The target is a PSMD12/CSN4-like N-terminal domain-containing protein from Rhabditida, possibly just one domain of it.

Target sequence: MDVDYESQVDEAIPKANAIAAKGDVAGALDSLANLEKLSRLGSDMKSNTRIVQHMVKLCFEGKKWDLLNDTILTLSKKRLIIKMAIAKMVRDACEMVEKMPNEELKMKLVDTLRTVTAGKVSAVARFFFLLYT

Starting minibinder sequence: PSIEEQLIELAQGAARAIRDAGLSLTPEQQAAYDEGIRELHEPGLFSEAELEEFLAIAILAYRHTLRKIEEARRAQ

The predicted pose of the binder on its target:
């Protein structure tokens, strides 16, 4: 069944932003959780990608580093995962590594990204991750 | 250039930068490099989404490698 959640995402993102602006990033993520699930189960690639990217962005902008890593891991393990949404999430997270405030946080995010990509063990990806060690 | 070609160029560039700095790949790094280059020449082995993930990681790792080499040079 092809369902279009785009308008619901348009409404949900500002509401999540308002919650995050009050310092409640976890609550902002909770406000997006059902729509993430619906868009993923409905195979709405565009809407799901938008939600996934925004959830990660909220964690990063709110400087909730543990939540950032947990969110990336959780989203990468969901049932009926949309591969392109995860690819975009990984790309965004790679850019965030360079912006981390210290080396400990950088390495933790790199480890998270290594875990997310481990299920598709490519020697080329493994080579690049080994460069961090 | 295709995503595969970009990945090959980044891997070759990283290896070259390490070599030019007077360093060498570890045996594990060398094995992954050799296998990775072989994989990227095999058509249809990876989906576009997988290749985009690899490319994002490759760019990140390449920048890290260059930065680490430069930091080591300045410390001397």
């Amino acid at each position: 069944m092809d369902v279009d959640y785009e308008s619901q995402v348009d409404e949900a993102i500002p509401k999540a932003n308002a919650i995050a602006a009050k310092g409640d990033v976890a609550g902002a993520l909770d406000s997006l959780a059902n729509l993430e699930k619906l868009s993923r189960l409905g195979s709405d690639m565009k809407s799901n990608t938008r939600i996934v990217q925004h959830m990660v962005k909220l964690c990063f902008e709110g400087k909730k580093w543990d939540l950032l890593n947990d969110t990336i891991l959780t989203l990468s393990k969901k049932r009926l995962i949309i591969k392109m949404a995860i690819a975009k999430m990984v790309r965004d997270a790679c850019e965030m590594v360079e912006k981390m405030p210290n080396e400990e946080l950088k390495m933790k995010l790199v480890d998270t990204l290594r875990t997310v990509t481990a299920g598709k063990v490519s020697a080329v990806a493994r080579f690049f991750f080994l460069l961090y060690t | 250039p295709s995503i595969e070609e970009q990945l090959i160029e980044l891997a070759q560039g990283a290896a070259r930068a390490i070599r030019d700095a007077g360093l060498s790949l570890t045996p594990e790094q060398q094995a992954a490099y050799d296998e990775g280059i072989r994989e990227l020449h095999e058509p249809g082995l990876f989906s576009e989404a997988e290749l985009e993930e690899f490319l994002a990681i490759a760019i990140l790792a390449y920048r890290h490698t260059l930065r680490k080499i430069e930091e080591a040079r300045r410390a001397q």

All structures here are computed, and each effect comes from comparing predicted interfaces rather than from measurement.

## Variant 1: L7I

L7, in the binder's first helix, only grazes target F128. With isoleucine in its place, the binder is predicted to bind much more tightly.

I7 packs against F128, while binder L10 leaves that ring. Binder E39 gains contact with target V124, and binder E48 and A49 reach target M84. The branched side chain may seat the helix better, though such small shifts hardly account for so large a gain. L7I is carried forward, and this variant becomes the parent.

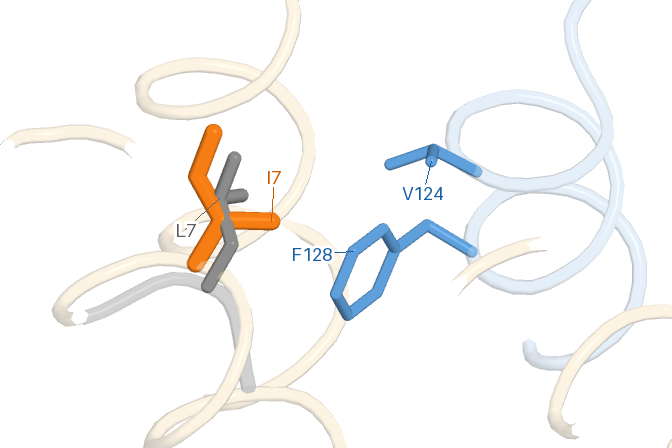
L7I beside target V124 and F128, with the old side chain in gray, the new one in orange and the target's residues in blue. Here and below, any dashes link polar atoms that lie close in one sampled model; the text follows the consensus of the predictions, so the two can differ.

## Variant 2: A58R

A58, in the binder's third helix, rests against target F128. Replacing it with arginine gives a large predicted loss.

The complex has no reliable modelled arrangement, so no new contacts can be assigned. A long, charged side chain probably cannot fit where a methyl group meets an aromatic ring. The parent keeps A58.

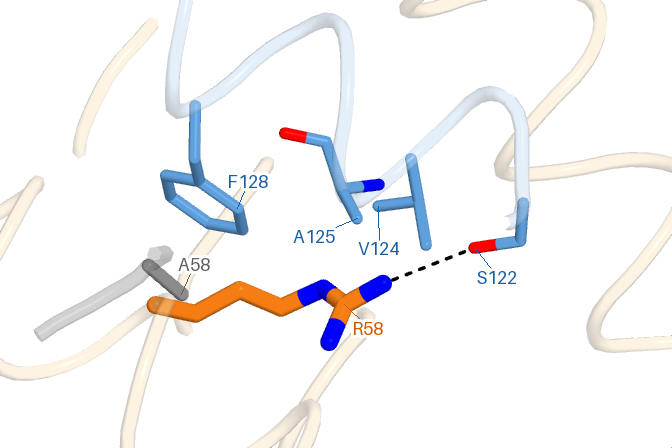
A58R with target S122, V124, A125 and F128.

## Variant 3: A58F

The same binder alanine, lying against target F128, now becomes phenylalanine. Computed binding goes down sharply.

Again the binder cannot be placed with confidence. Phenylalanine is nonpolar, so arginine's charge cannot be the whole problem, and both results suggest too little room for a large side chain. The change is dropped.

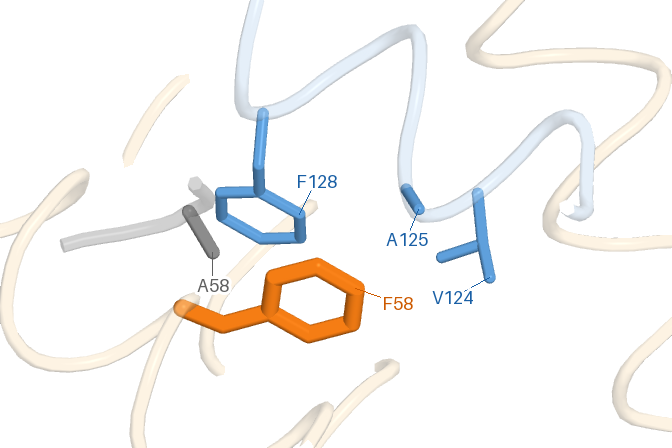
A58F with target V124, A125 and F128.

## Variant 4: A56S

Binder A56, in the third helix, touches target R91 and C94 in the parent. Serine here is predicted to strengthen binding.

S56 keeps the contact with R91 but not with C94. Elsewhere, binder Q29 gains target F127, and binder E39 loses target V124. A small polar group may suit the neighborhood of a charged arginine, but no new hydrogen bond appears and the cause is uncertain. A56S joins L7I in the parent.

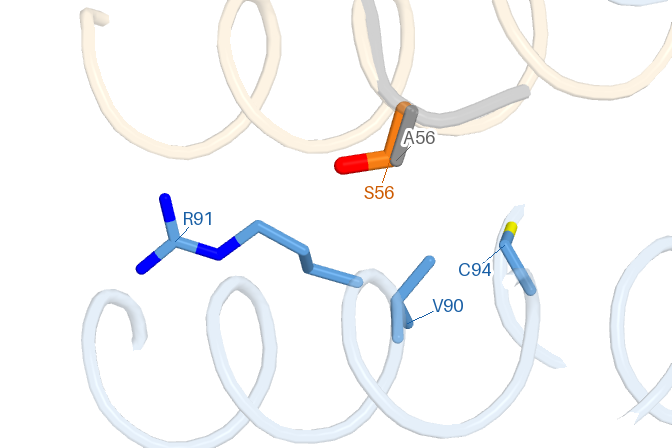
A56S with target V90, R91 and C94.

## Variant 5: A58S

This change adds a hydroxyl to binder A58, whose methyl group meets target F128. Predicted binding is greatly reduced.

S58 still touches F128, but other contacts shift. Binder E53 forms a salt bridge with target K88, while binder A49 and E50 lose target K83 and K120, and binder E39 loses a hydrogen bond to the backbone of target V124. Serine is small, so the likely cost is burying a polar group. Together with arginine and phenylalanine, it suggests that this position needs to be both small and nonpolar. A58 stays.

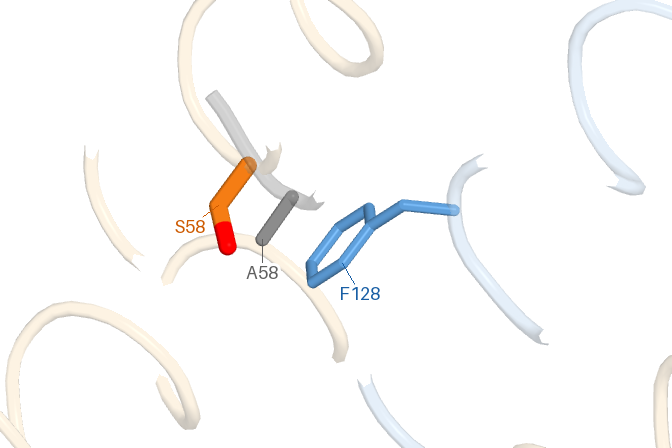
A58S with target F128.

## Variant 6: E53L

E53, in the binder's third helix, lies against target A87 and V90. The leucine variant is predicted to bind more weakly.

L53 holds V90 and reaches target T117, but gives up A87. Binder R63 gains a salt bridge with target E95, and binder L60 loses target E98. A nonpolar side chain looks reasonable beside alanine and valine, so the trouble may be leucine's shape. It is not kept.

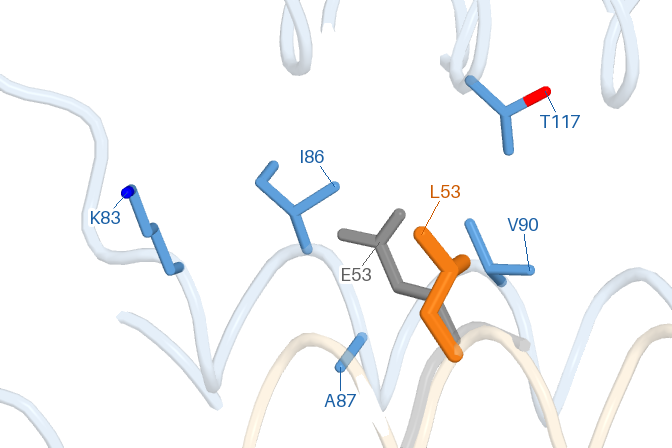
E53L with target K83, I86, A87, V90 and T117.

## Variant 7: E52M

Binder E52, early in the third helix, touches target M84. Methionine in its place is predicted to weaken binding considerably.

M52 finds no stable partner on the target. Binder A49 loses target K83 and M84, and binder E39 loses its hydrogen bond to the backbone of target V124. New salt bridges, from binder E28 to target R114 and binder E53 to target K88, evidently do not compensate. The binder seems to shift away from M84, for reasons the contacts leave unclear. The parent retains E52.

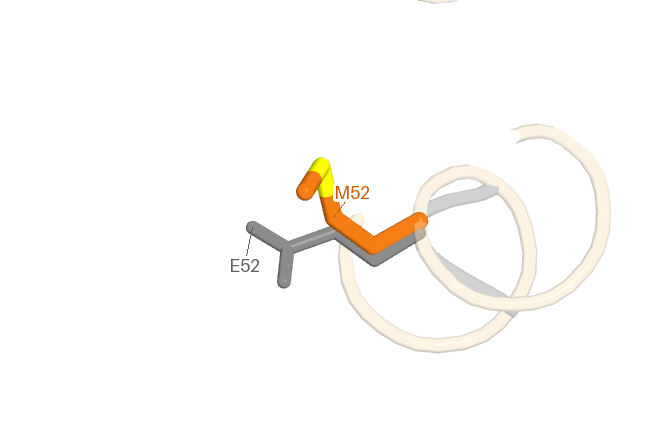
E52M, with the old binder laid onto the new pose and no target residue near enough to be drawn.

## Variant 8: E53I

Binder E53, in contact with target A87 and V90, is this time changed to isoleucine. Predicted binding is improved.

I53 keeps both contacts. Farther off, binder E28 packs against target R126 and forms a salt bridge with it, while binder Q29 loses target F127. Isoleucine probably covers the nonpolar patch without the cost of bringing a charge there. Leucine also removes the charge but loses A87, so branching close to the backbone seems to matter. E53I is carried forward with L7I and A56S.

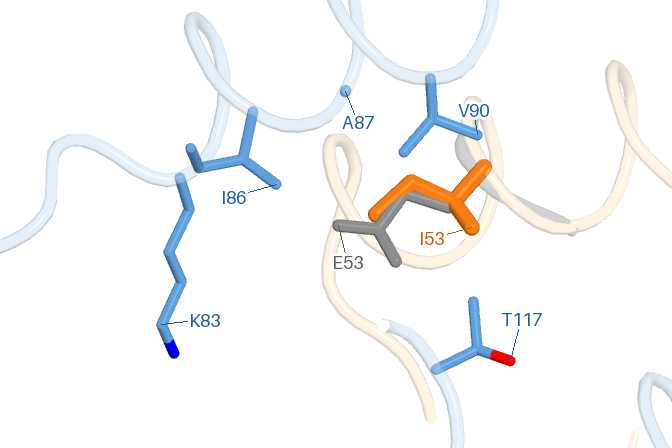
E53I with target K83, I86, A87, V90 and T117.

## Variant 9: E35D

E35, in the binder's second helix, leans on target A123. When it is shortened to aspartate, predicted binding is essentially unchanged.

D35 keeps the negative charge but only brushes A123. That small contact seems to contribute little. The parent stays as it is.

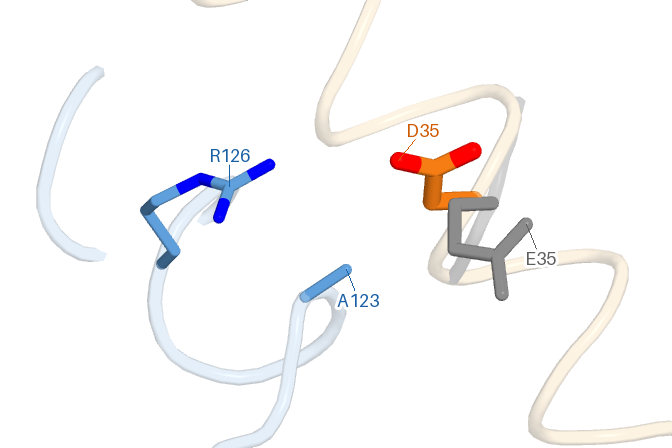
E35D with target A123 and R126.

## Variant 10: E48N

Binder E48, near the start of the third helix, contacts target M84. With asparagine here, computed binding holds about level.

N48 hardly reaches M84, and binder E28 loses its packing and salt bridge with target R126. Neither the length nor the charge of E48 appears important. The change is not adopted.

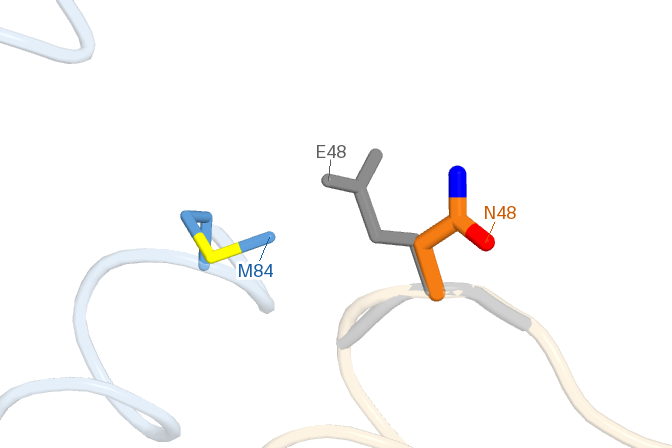
E48N with target M84.

## Variant 11: R67E

R67, in the binder's third helix, forms a salt bridge with target E98 and sits near the like charge of target K106. Reversing its charge with glutamate leaves predicted binding much the same.

E67 loses the bridge and makes only faint contact with K106. With opposite charges close by on the target, either sign may meet a mix of attraction and repulsion. R67 remains.

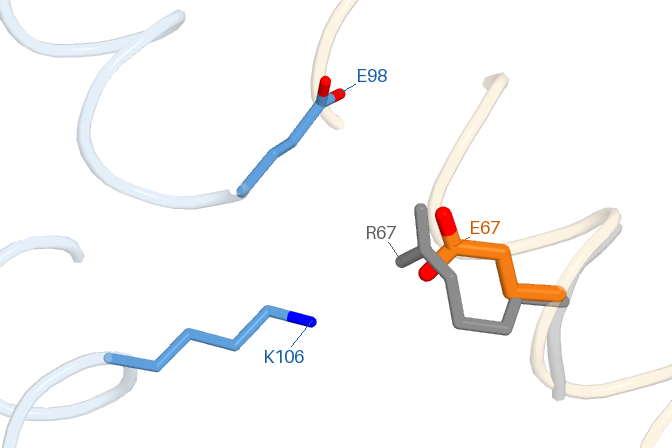
R67E with target E98 and K106.

## Variant 12: I7L

Binder I7, which packs against target F128, is returned to the original leucine. There is no clear predicted gain or loss.

L7 again only skims F128, and binder L10 resumes its contact with the ring. The two binder residues may be able to stand in for each other. The large predicted gain from L7I is not undone in a parent that also carries S56 and I53, so that gain depends on context or is less certain than it looked. The parent keeps I7.

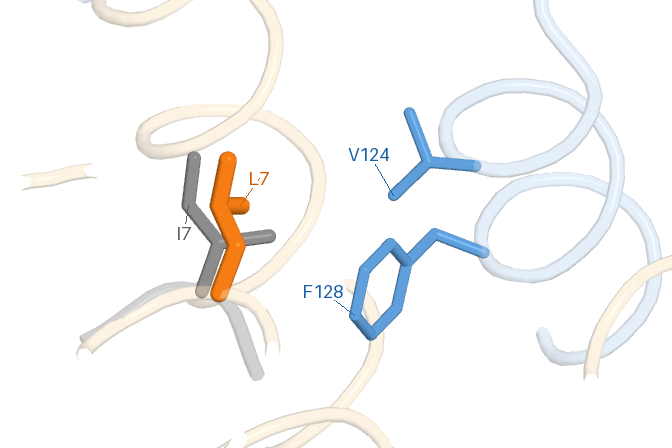
I7L with target V124 and F128.

## Variant 13: E28S

Binder E28, in the second helix, lies against target R126 and L130 and forms a salt bridge with R126. The serine variant is predicted to bind about as tightly as the parent.

S28 is too short to do more than graze either residue. The bridge seems dispensable, perhaps because water competes for charges at the edge of an interface. This also makes it an unlikely source of the predicted gain from E53I. E28 is left in place.

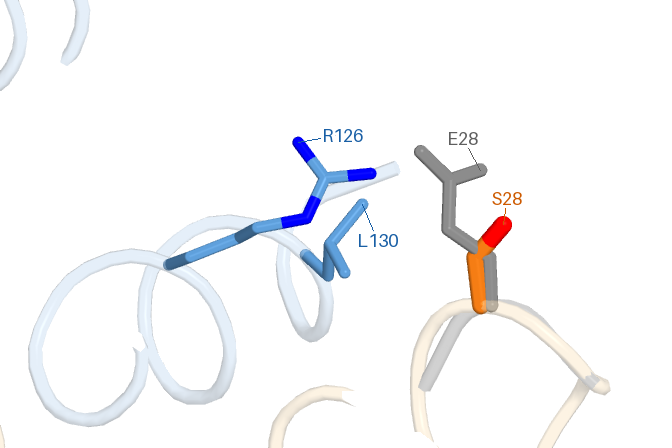
E28S with target R126 and L130.

## Variant 14: A61G

A61, in the binder's third helix, sits against target F128. Removing its methyl group with glycine makes computed binding go down.

G61 has only marginal contact with target F128, L131 and Y132. Binder I7 moves from F128 to target V124, and binder E28 loses target R126. Glycine probably leaves a gap beside the ring, and it also tends to destabilize helices. The parent keeps A61.

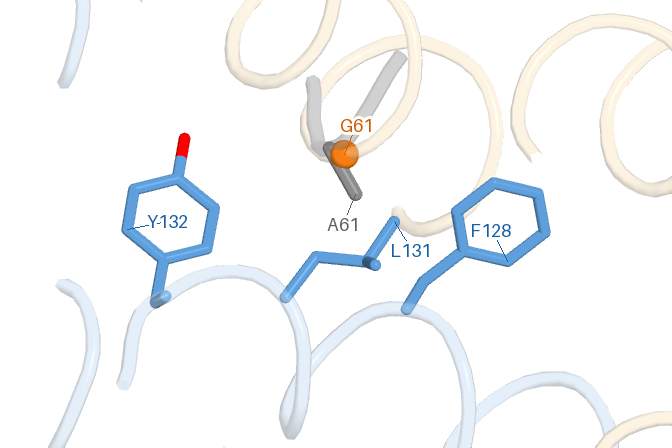
A61G with target F128, L131 and Y132.

## Variant 15: F54N

Binder F54, in the third helix, covers target S122, V124 and A125, where a loop runs into a helix. Asparagine here is predicted to weaken binding.

N54 touches target V121 and makes a hydrogen bond to the backbone of S122, but the ring's packing is gone. Binder G36 also gains a hydrogen bond to S122, while binder I7 loses target F128. The new polar contacts apparently cannot replace a broad nonpolar surface over V124 and A125. F54 is retained.

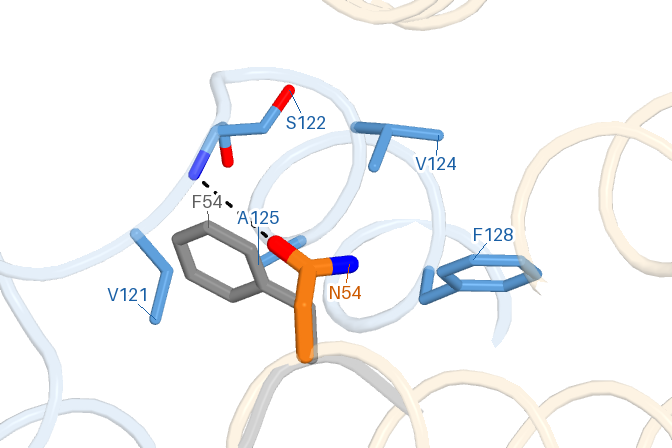
F54N with target V121, S122, V124, A125 and F128.

## Variant 16: E39T

E39, in the binder's second helix, packs along target S122, A123 and V124, with hydrogen bonds to S122 and to the backbone of the other two. With threonine in its place, predicted binding is about the same.

T39 loses those bonds and keeps only a light touch on V124. The network looks important but may be worth little overall, since a glutamate must shed water to form it. The parent is not altered.

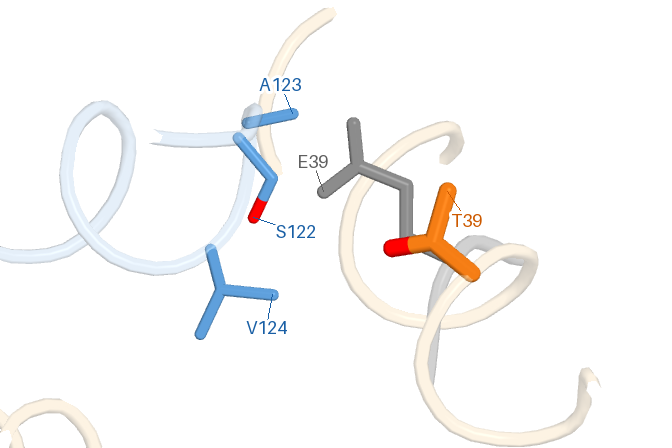
E39T with target S122, A123 and V124.

## Variant 17: L60W

Binder L60, in the third helix, nestles among target C94, V97, E98 and Y132. Enlarging it to tryptophan brings a large predicted loss.

W60 keeps C94, V97 and Y132, reaches target V110 and F129, and makes a hydrogen bond to the backbone of C94. Farther back along the helix, however, binder I53 loses target V90 and binder A49 loses target M84. The bulky ring may lever the helix out of position, at a cost that outweighs its local contacts. L60 stays.

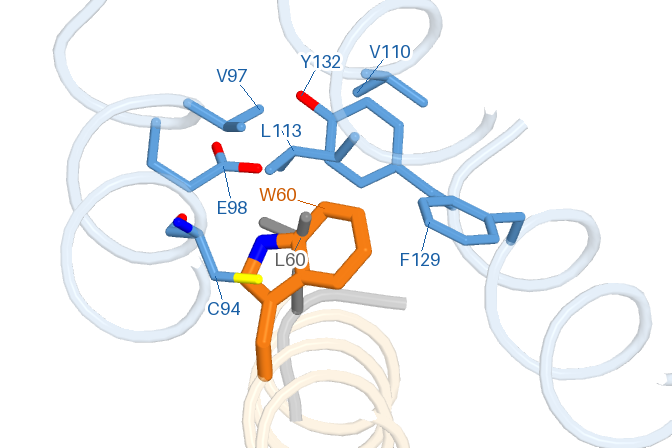
L60W with target C94, V97, E98, V110, L113, F129 and Y132.

## Variant 18: L40N

L40, in the binder's second helix, packs against target V124. The asparagine variant is predicted to bind far more weakly.

N40 makes no lasting contact with the target. Binder I7 shifts from target F128 to V124, and binder E39 loses its hydrogen bond to target S122. Leucine probably helps enclose V124 in nonpolar surface, which a shorter, polar amide cannot do. The change is discarded.

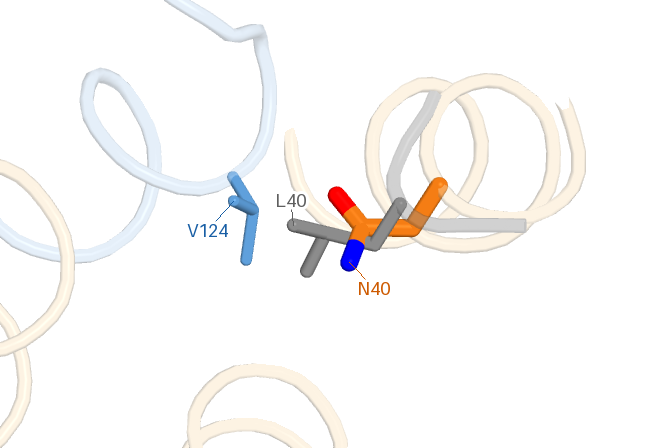
L40N with target V124.

## Variant 19: G36I

Binder G36, in the second helix, is only just in contact with target A123 and V124. Isoleucine here has no clear effect on predicted binding.

I36 packs against target V124 and F127, and binder L10, Q29 and A61 gain target F128, F127 and L131, respectively. In exchange, binder E28 loses packing with target R126 and binder E35 loses A123. There seems to be room for the side chain, but the gains and losses may cancel. The parent keeps G36.

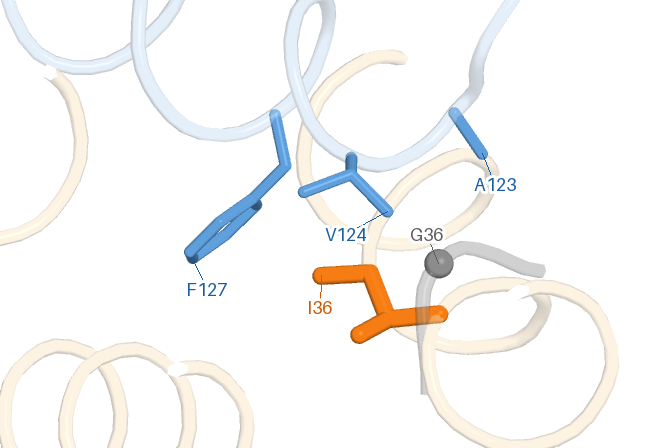
G36I with target A123, V124 and F127.

## The final design

The best design overall is variant 8, which carries L7I, E53I and A56S. It is predicted to bind much more tightly than the starting design, and its interface is modelled with confidence.

Final sequence: PSIEEQIIELAQGAARAIRDAGLSLTPEQQAAYDEGIRELHEPGLFSEAELEIFLSIAILAYRHTLRKIEEARRAQ

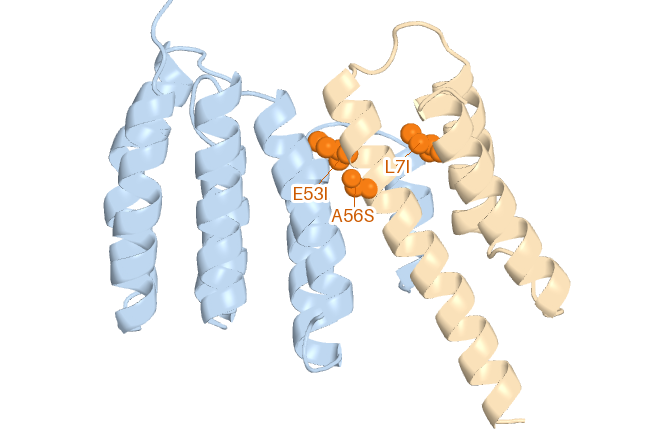
The final complex, with the target in pale blue, the binder in pale orange and the side chains that differ from the start as orange spheres.

## What this target wants

The predictions favor close, nonpolar packing around target V124, A125 and F128. On the binder, that means leucine at 40, phenylalanine at 54 and alanine at 58 and 61. Position 58 appears especially strict, tolerating neither bulk nor a hydroxyl. Isoleucine is favored at 7, although leucine does about as well in the final background. Binder A11, L25, A32 and Y33 surround target F127, but these positions are untested.

Along the binder's third helix, the predictions favor shape over size: isoleucine rather than leucine or glutamate at 53 against target A87 and V90, and leucine rather than tryptophan at 60 against target C94, V97 and Y132. They also prefer serine to alanine at 56 beside target R91, and glutamate to methionine at 52 beside target M84, though the reasons are less clear.

The charged binder residues at 28, 35, 39, 48 and 67 each accept the one substitution tried, as does G36, so these positions seem to offer some freedom. The predictions argue against putting polar groups into the nonpolar core, crowding positions 58 and 60, removing the methyl group at 61, and trading good packing for extra hydrogen bonds or salt bridges.